Designing an antibody against SH3BGRL

How can an antibody grip a surface that mixes charged helices with loops exposing backbone and hydrophobic side chains? At this site on the human adapter protein SH3BGRL, buried polar groups need partners to replace water, while nonpolar groups need a close fit.

Target sequence: VIRVYIASSSGSTAIKKKQQDVLGFLEANKIGFEEKDIAANEENRKWMRENVPENSRPATGYPLPPQIFNESQYRGDYDAFFEARENNAVYAFLGLTAPPGSKEAEVQAKQQA

Starting antibody variable domains: VH: EVQLVESGAEVKKPGSSVKVSCKASGGTFSSYAISWVRQAPGQGPEWMGGIIPILGIAKYAPKFQGRVTITADDFAGTVYMELSSLRSEDTAMYYCARDEYWGSGMDVWGKGTTVTVSS VL: QSVLTQPPSVSAAPGQKVTISCSGSSSNIGDNYVSWYQQLPGTAPKLLIYDNNKRPSGIPDRFSGSKSGTSATLGITGLQTGDEANYYCGTWDSSLSAGVVFGGGTKLTVL

Computed backbone of the complex, before any changes:
Amino acid sequence: VIRVYIASSSGSTAIKKKQQDVLGFLEANKIGFEEKDIAANEENRKWMRENVPENSRPATGYPLPPQIFNESQYRGDYDAFFEARENNAVYAFLGLTAPPGSKEAEVQAKQQA
Amino acid sequence: EVQLVESGAEVKKPGSSVKVSCKASGGTFSSYAISWVRQAPGQGPEWMGGIIPILGIAKYAPKFQGRVTITADDFAGTVYMELSSLRSEDTAMYYCARDEYWGSGMDVWGKGTTVTVSS
Amino acid sequence: QSVLTQPPSVSAAPGQKVTISCSGSSSNIGDNYVSWYQQLPGTAPKLLIYDNNKRPSGIPDRFSGSKSGTSATLGITGLQTGDEANYYCGTWDSSLSAGVVFGGGTKLTVL
Repeated sequence: VIRVYIASSSGSTAIKKKQQDVLGFLEANKIGFEEKDIAANEENRKWMRENVPENSRPATGYPLPPQIFNESQYRGDYDAFFEARENNAVYAFLGLTAPPGSKEAEVQAKQQA
Repeated sequence: EVQLVESGAEVKKPGSSVKVSCKASGGTFSSYAISWVRQAPGQGPEWMGGIIPILGIAKYAPKFQGRVTITADDFAGTVYMELSSLRSEDTAMYYCARDEYWGSGMDVWGKGTTVTVSS
Repeated sequence: QSVLTQPPSVSAAPGQKVTISCSGSSSNIGDNYVSWYQQLPGTAPKLLIYDNNKRPSGIPDRFSGSKSGTSATLGITGLQTGDEANYYCGTWDSSLSAGVVFGGGTKLTVL
């Protein structure tokens, strides 16, 4: 299952928009996911910090939501998601198989040819 | 380069409240937590709680739960700590400190501000 | 008293080495990163060690940190008179009384 770490209490307009963009995309494409709210549950916050790879952390400070996992496997932050969407590679980014007939499935089929 | 500046010293009567501010100079809080730590004369530091301003997450030490409120004005770059129902044992130096993760390293400390509670 | 136990004092001569211990439990030192602070008289604490054994920029390598099980150790070599201060360990405690906890402090005297 896709797990998206978010902060429901964030005062940052930028973070709110990024979270909405990720969650909205998953909803619109009927991709199953769980929200993990780091504001509501300290264990979610601790887990996110510990499981974001060191090379994906900011130089200083705390890794910021949204952070995207498939089960426990780190997939990326908003910038990685955005890049994957621009390249028709969101399902691959999420570690999922693209739906048959989608633009992304065509791209995947060409790469295997 | 980031400095934390607490508001000025306060003298308060028992039963009243105090609100201390902490302002970042030369930058913002970024993704850091801001903790409030107090130190009574002759004693070690004691964590009261903290906030991650960009996330709106506040956490309080159990000893202070119900008496302390920590808030942030992210646009003003300021964090506030309000301690209510003051007692004489609340007389202490109060610090704000920047922390990457709760307790892993508070790398920037304010100079501290004194709150004195006396009749 | 303090959740984290430190010796109340240590002393050594200039140029020598000293270690300061910090004892806790699995819910604090065992599971969480440890930090160390120096506090000179009349000043705010200053971070010496973070994430168990890392030094911030500007902290000389004669300060070192380590952690084993539920105990942490600060090492100071090449002691100088300017090292005379109180030293505190700190970490997160994830028990029912969750929060940041500090040791009671160790006064280092350089004789």

All structures and outcomes here come from computer prediction, with no laboratory measurement. Numbering is sequential along each chain. Antibody residues are marked heavy or light, and the rest are the target's. Each mutant is compared with the parent, the best design so far.

What do light Asp31Asn and light Asn32Asp do to the starting design, whose placement is too uncertain to assign contacts?

Prediction: The mutant ranks higher and becomes the parent. The backbone of light Asn31 hydrogen-bonds to Lys46, and light Asp32 forms a salt bridge with it. Shifting the negative charge may help position the loop, though neither replacement is isolated.

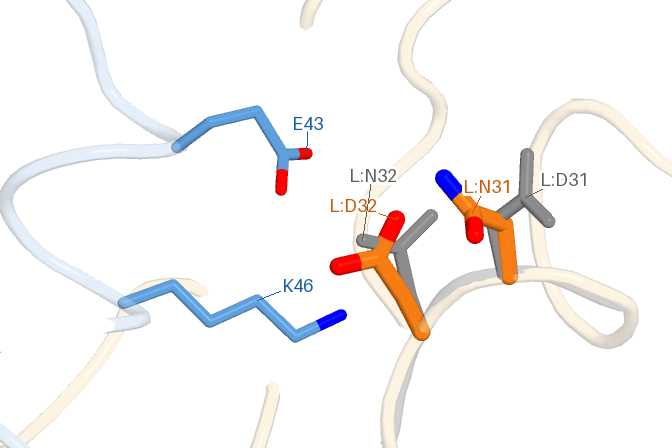
Light Asp31Asn and Asn32Asp near Glu43 and Lys46, with the old antibody overlaid on the new pose, old side chains gray, new ones orange and target residues blue. Throughout, dashed lines are the polar contacts of just the one model drawn; a bond that most other predictions lack is treated as absent in the text.

What happens with heavy Gly50Trp, at a position without steady contact, and light Asn32 restored by Asp32Asn, replacing the salt-bridge partner of Lys46?

Prediction: The pair is neutral, and the parent stays. Heavy Trp50 only grazes Arg45, as light Asn32 does Lys46. Either the bridge is dispensable or shifting heavy-chain contacts compensate.

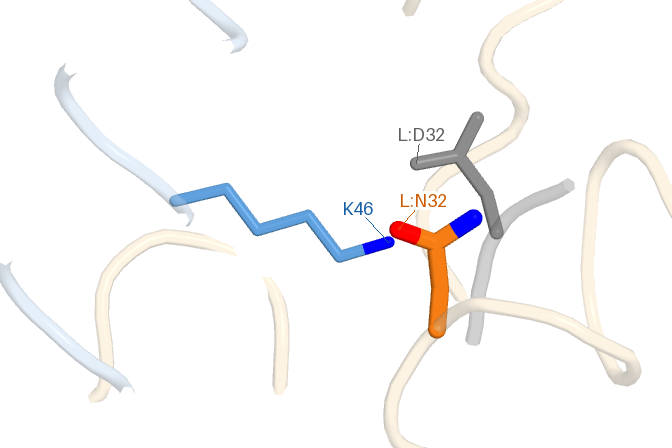
Light Asp32Asn beside Lys46.

What if light Asp32Asn, at the Lys46 bridge, comes with light Ser97Asn and light Gly99Tyr, where neither old residue holds the target?

Prediction: This mutant probably ranks lower and is dropped. Light Asn32 hydrogen-bonds to Lys46, and the other new residues find no partner. Heavy Ile52 loses its packing against Arg45, a possible cost.

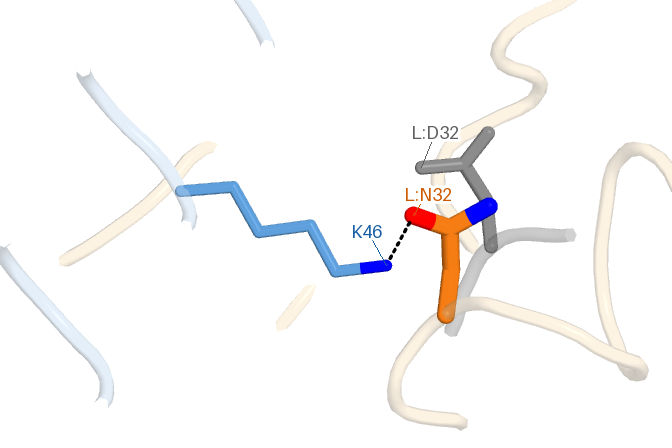
Light Asp32Asn with Lys46.

How does light Asp32Asn, again at the Lys46 bridge, fare with heavy Ala33Asp, whose alanine makes no lasting contact?

Prediction: The rank is about the same, so the parent remains. Heavy Asp33 forms a salt bridge with Arg45, and light Asn32 hydrogen-bonds to Lys46. These may offset losing the old bridge and contacts of heavy Ser31 with Tyr62 and Leu64.

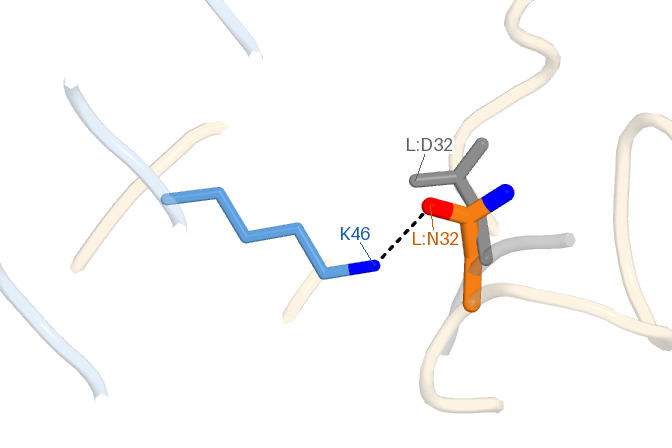
Lys46 and the light Asp32Asn replacement.

Heavy Leu55 rests against Pro65, and its backbone hydrogen-bonds to Ser9 and Ser10. What does heavy Leu55Asn do?

Prediction: It is strongly deleterious and is discarded. The antibody can no longer be placed reliably. Asparagine offers the same backbone groups, so the likely loss is leucine's hydrophobic packing.

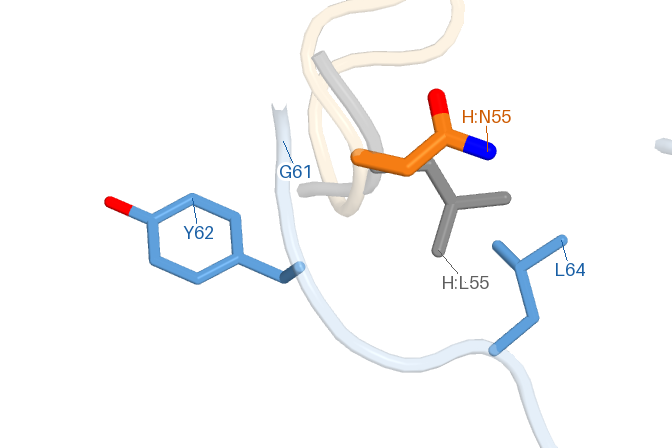
Heavy Leu55Asn, overlaid in the new pose, near Gly61, Tyr62 and Leu64.

Heavy Ile52 lies against Arg45. What follows from heavy Ile52Phe?

Prediction: The replacement is beneficial and is kept. Heavy Phe52 reaches Tyr62 as well as Arg45, and heavy Leu55 gains contact with Ile38. The broad aromatic ring probably fills this space better.

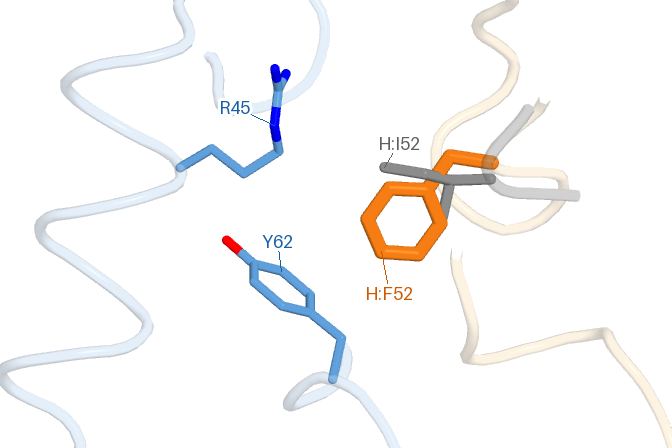
Heavy Ile52Phe with Arg45 and Tyr62.

Heavy Phe52 contacts Arg45 and Tyr62, light Asp32 pairs with Lys46, and light Ser94 brushes Glu42. What about heavy Phe52Ile, light Asp32Asn and light Ser94Arg?

Prediction: The mutant ranks far lower and is dropped. No dependable pose emerges. Losing both ring and bridge may contribute, as may the bulky arginine.

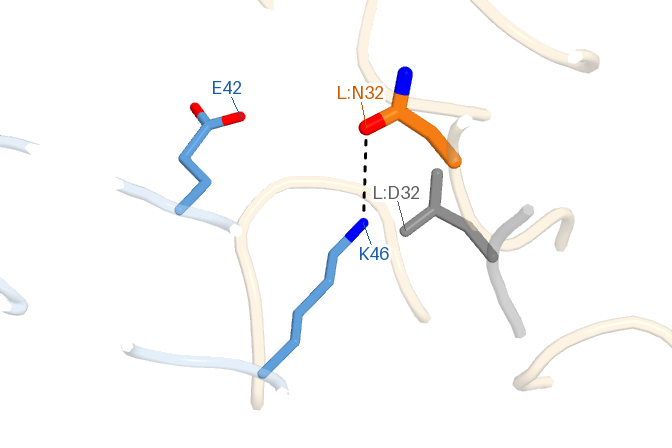
Light Asp32Asn near Glu42 and Lys46.

Suppose heavy Phe52Ile and light Asp32Asn, at those same contacts, accompany heavy Trp102Tyr, whose tryptophan skims Arg45. What results?

Prediction: The combination is strongly deleterious, and the parent stands. With the placement uncertain, the smaller ring's effect cannot be separated from the other replacements.

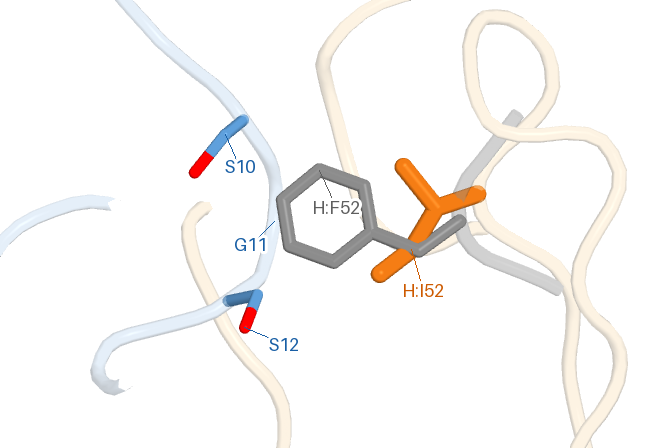
Heavy Phe52Ile, overlaid in the new pose, near Ser10, Gly11 and Ser12.

And if heavy Phe52Ile and light Asp32Asn join heavy Ser31Tyr, where serine shares a backbone hydrogen bond with Tyr62?

Prediction: It ranks far lower and is set aside, again without a reliable pose. The recurring pair is suspect, but earlier mutants hold a pose with heavy Ile52 and light Asn32, so the accompanying replacements probably matter too.

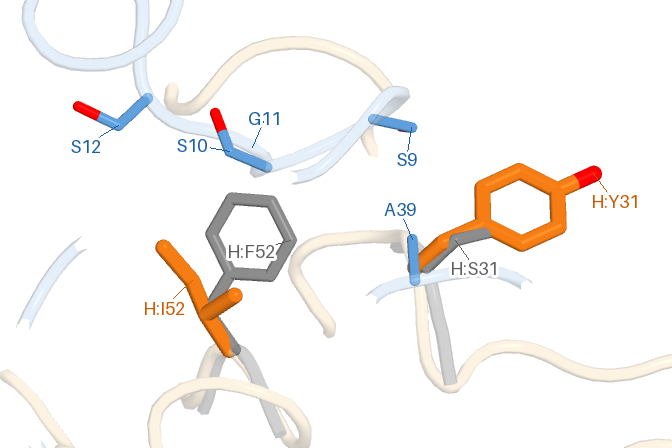
Heavy Ser31Tyr and Phe52Ile, overlaid in the new pose, near Ser9 through Ser12 and Ala39.

Heavy Ser31 bonds to the Tyr62 backbone, heavy Lys59 grazes Arg45, light Asp32 pairs with Lys46, and heavy Gly50 and Gly103 lack steady contacts. What comes of heavy Ser31Asn, Gly50Trp, Lys59Asp and Gly103Asp with light Asp32Asn?

Prediction: Together they are beneficial, giving a new parent. Heavy Asp103 takes over a salt bridge to Arg49 from heavy Glu100. Heavy Asn31 hydrogen-bonds to the backbone of Thr60 and Tyr62, and heavy Trp102 settles against Arg45 and Lys46. Heavy Trp50 and light Asn32 make only glancing contact. Heavy Asp59 has no steady partner, but the added negative charge plausibly suits this basic helix. No replacement earns the credit alone.

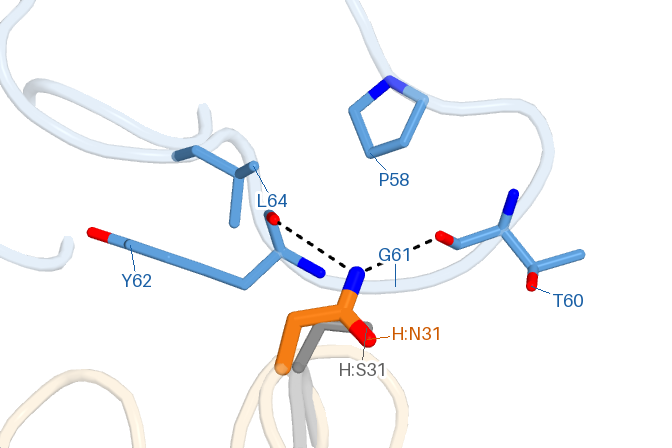
Heavy Ser31Asn with Pro58, Thr60, Gly61, Tyr62 and Leu64.

Heavy Gly27 has no stable contact, while light Ser94 now hydrogen-bonds to Glu42. How do heavy Gly27Phe and light Ser94Thr fare?

Prediction: They rank far lower and are not kept. Heavy Phe27 finds no partner, light Thr94 merely brushes Glu42, and heavy Asn31 loses contacts along Thr60 to Tyr62. Threonine's extra methyl may disturb the bond to Glu42.

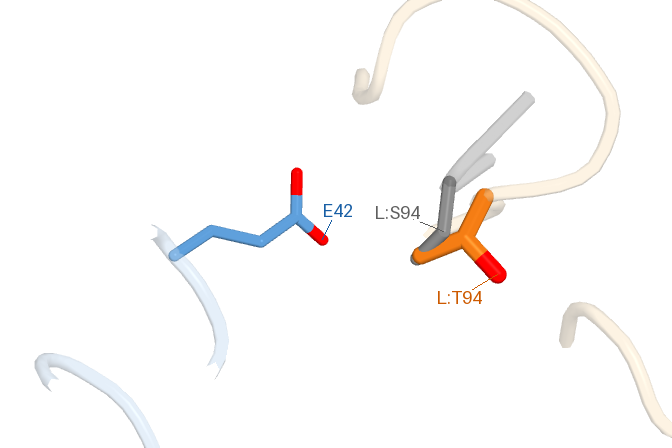
Light Ser94Thr beside Glu42.

Heavy Ser35 does not steadily touch the target. What does heavy Ser35His do?

Prediction: It ranks higher and carries forward. Histidine makes no lasting contact either, although heavy Leu55 gains packing against Pro65. The contacts offer no clear explanation, and the effect may be indirect.

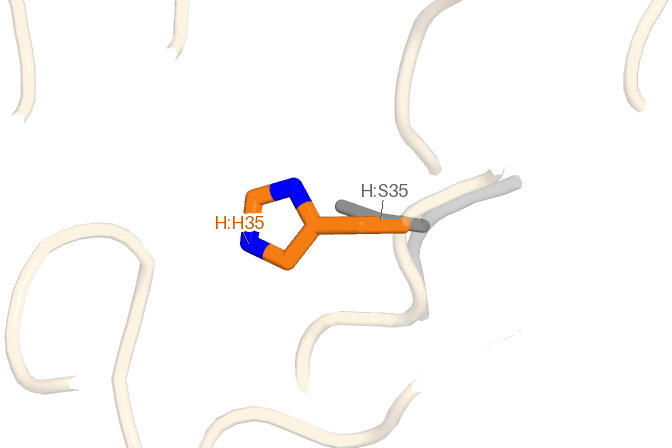
Heavy Ser35His, with no target residue close enough to draw.

What of heavy Ser30Glu, heavy Asp59Lys and light Lys54Arg, all at positions without steady target contact?

Prediction: The set is probably deleterious, so the parent stays. None of the new residues engages the target. The charge reversal at heavy position 59 is a possible cause, but the contacts do not establish it.

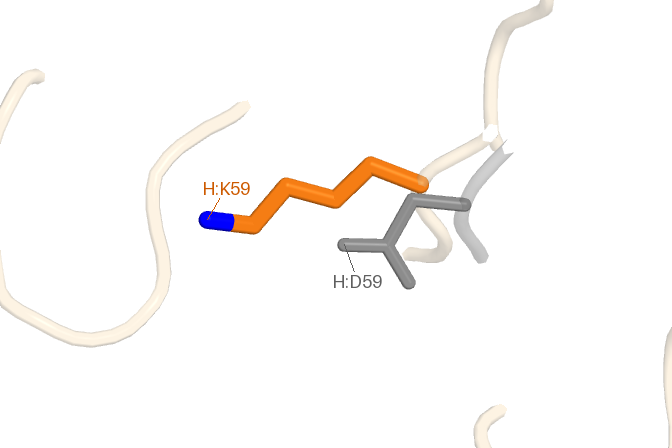
Heavy Asp59Lys, with no target residue in range.

Heavy Leu55 nestles among Ile38, Arg45, Tyr62 and Pro65, heavy Asp59 lacks a partner, and light Asn32 skims Glu42 and Lys46. What happens with heavy Leu55Phe, heavy Asp59Lys and light Asn32Gln?

Prediction: The mutant ranks far lower and is discarded. Heavy Phe55 trades Arg45 for Ala7, and light Gln32 hydrogen-bonds to Lys46. Bonds from heavy Glu100 to Gly61 and light Ser94 to Glu42 disappear, perhaps because the larger side chains shift the fit.

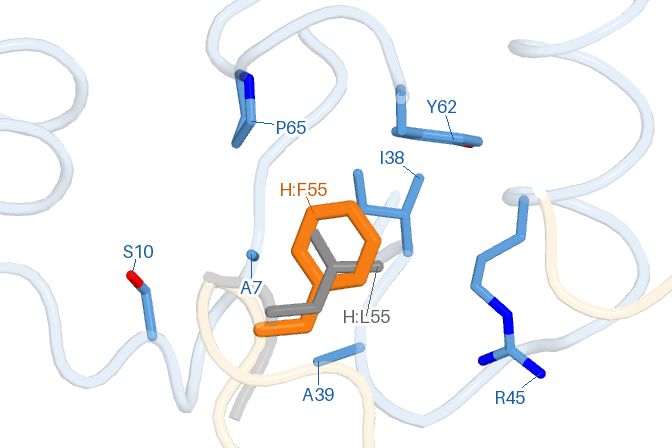
Heavy Leu55Phe among Ala7, Ile38, Arg45, Tyr62 and Pro65.

What does heavy Gly27Phe do alone, replacing a glycine with no regular target contact?

Prediction: It is slightly beneficial and joins the parent. The ring stays unengaged, while heavy Glu100 gains contact with Thr60 and heavy Asn31 loses hydrogen bonds, leaving the gain unexplained. This points to light Ser94Thr as the earlier liability, although that mutant also lacks heavy His35.

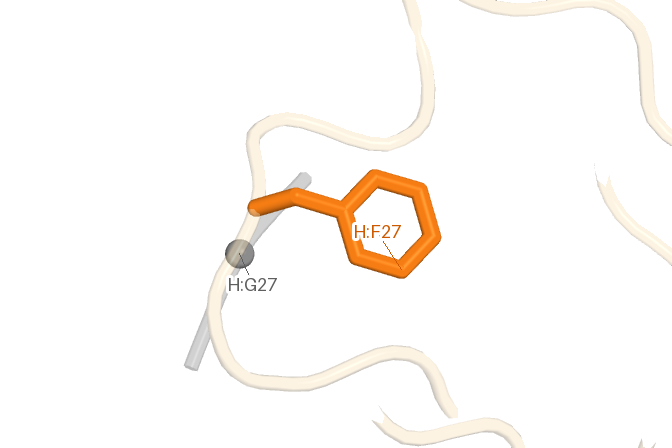
Heavy Gly27Phe, with no target residue nearby.

Light Asn32 brushes Lys46, while heavy Phe27 and Asp59 have no steady partners. How do heavy Phe27Gly, heavy Asp59Lys and light Asn32Glu perform?

Prediction: They are strongly deleterious, and the parent remains. Light Glu32 forms a salt bridge with Lys46, but hydrogen bonds from heavy Gly56 to Ser9 and light Ser94 to Glu42 vanish. The bridge apparently cannot repay the combined costs.

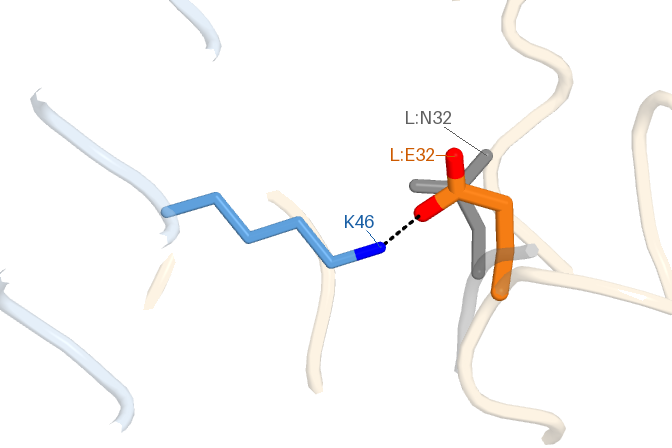
Light Asn32Glu beside Lys46.

What about heavy Ala33Val with heavy Asp59Lys, where neither old residue holds the target?

Prediction: This mutant ranks far lower and is dropped. Neither new residue makes steady contact. Heavy Asn31 regains hydrogen bonds, but heavy Ile54 leaves Leu64 and heavy Gly56 loses Ser9. Branched valine may crowd the neighboring loop, and the charge reversal may contribute.

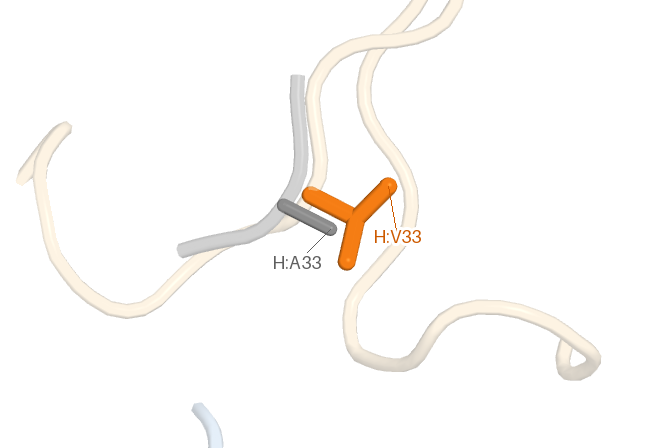
Heavy Ala33Val, with no target residue close enough to show.

The best design is the mutant that adds heavy Gly27Phe alone. It also carries heavy Ser31Asn, Ser35His, Gly50Trp, Ile52Phe, Lys59Asp and Gly103Asp, plus light Asp31Asn. It ranks far higher than the start and has a confidently predicted interface.

Final sequence: VH: EVQLVESGAEVKKPGSSVKVSCKASGFTFSNYAIHWVRQAPGQGPEWMGWIFPILGIADYAPKFQGRVTITADDFAGTVYMELSSLRSEDTAMYYCARDEYWDSGMDVWGKGTTVTVSS VL: QSVLTQPPSVSAAPGQKVTISCSGSSSNIGNNYVSWYQQLPGTAPKLLIYDNNKRPSGIPDRFSGSKSGTSATLGITGLQTGDEANYYCGTWDSSLSAGVVFGGGTKLTVL

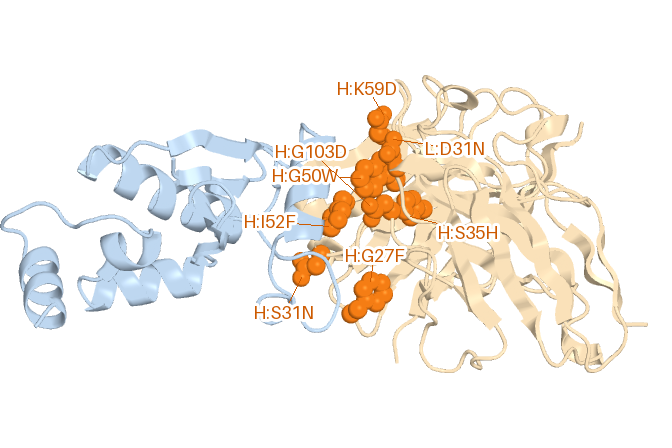
The final complex, with the target pale blue, the antibody pale orange and side chains that differ from the start as orange spheres.

The predictions favor hydrophobic side chains against the target's loops: aromatic heavy Phe52 on Tyr62, heavy Leu55 among Ile38, Tyr62 and Pro65, and heavy Ile54 on Leu64 and nearby Ile15. The backbone of heavy positions 54 to 56 hydrogen-bonds to Ser9 and Ser10, while heavy Tyr32 and Glu100 bond to the target's Thr60 and Gly61.

Along the charged helix, they favor aromatic packing from heavy Tyr101 and Trp102, acidic heavy Asp103 and light Asp51 paired with Arg49, and hydrogen bonds to Glu42 from light Trp92 and the small light Ser94. A salt bridge from light position 32 to Lys46 appears optional.

They argue most directly against polar asparagine at heavy position 55. With less certainty, since these replacements come in groups, they also discourage restoring lysine at heavy 59, enlarging light Ser94, lengthening light Asn32, or placing valine at heavy 33 or phenylalanine at heavy 55.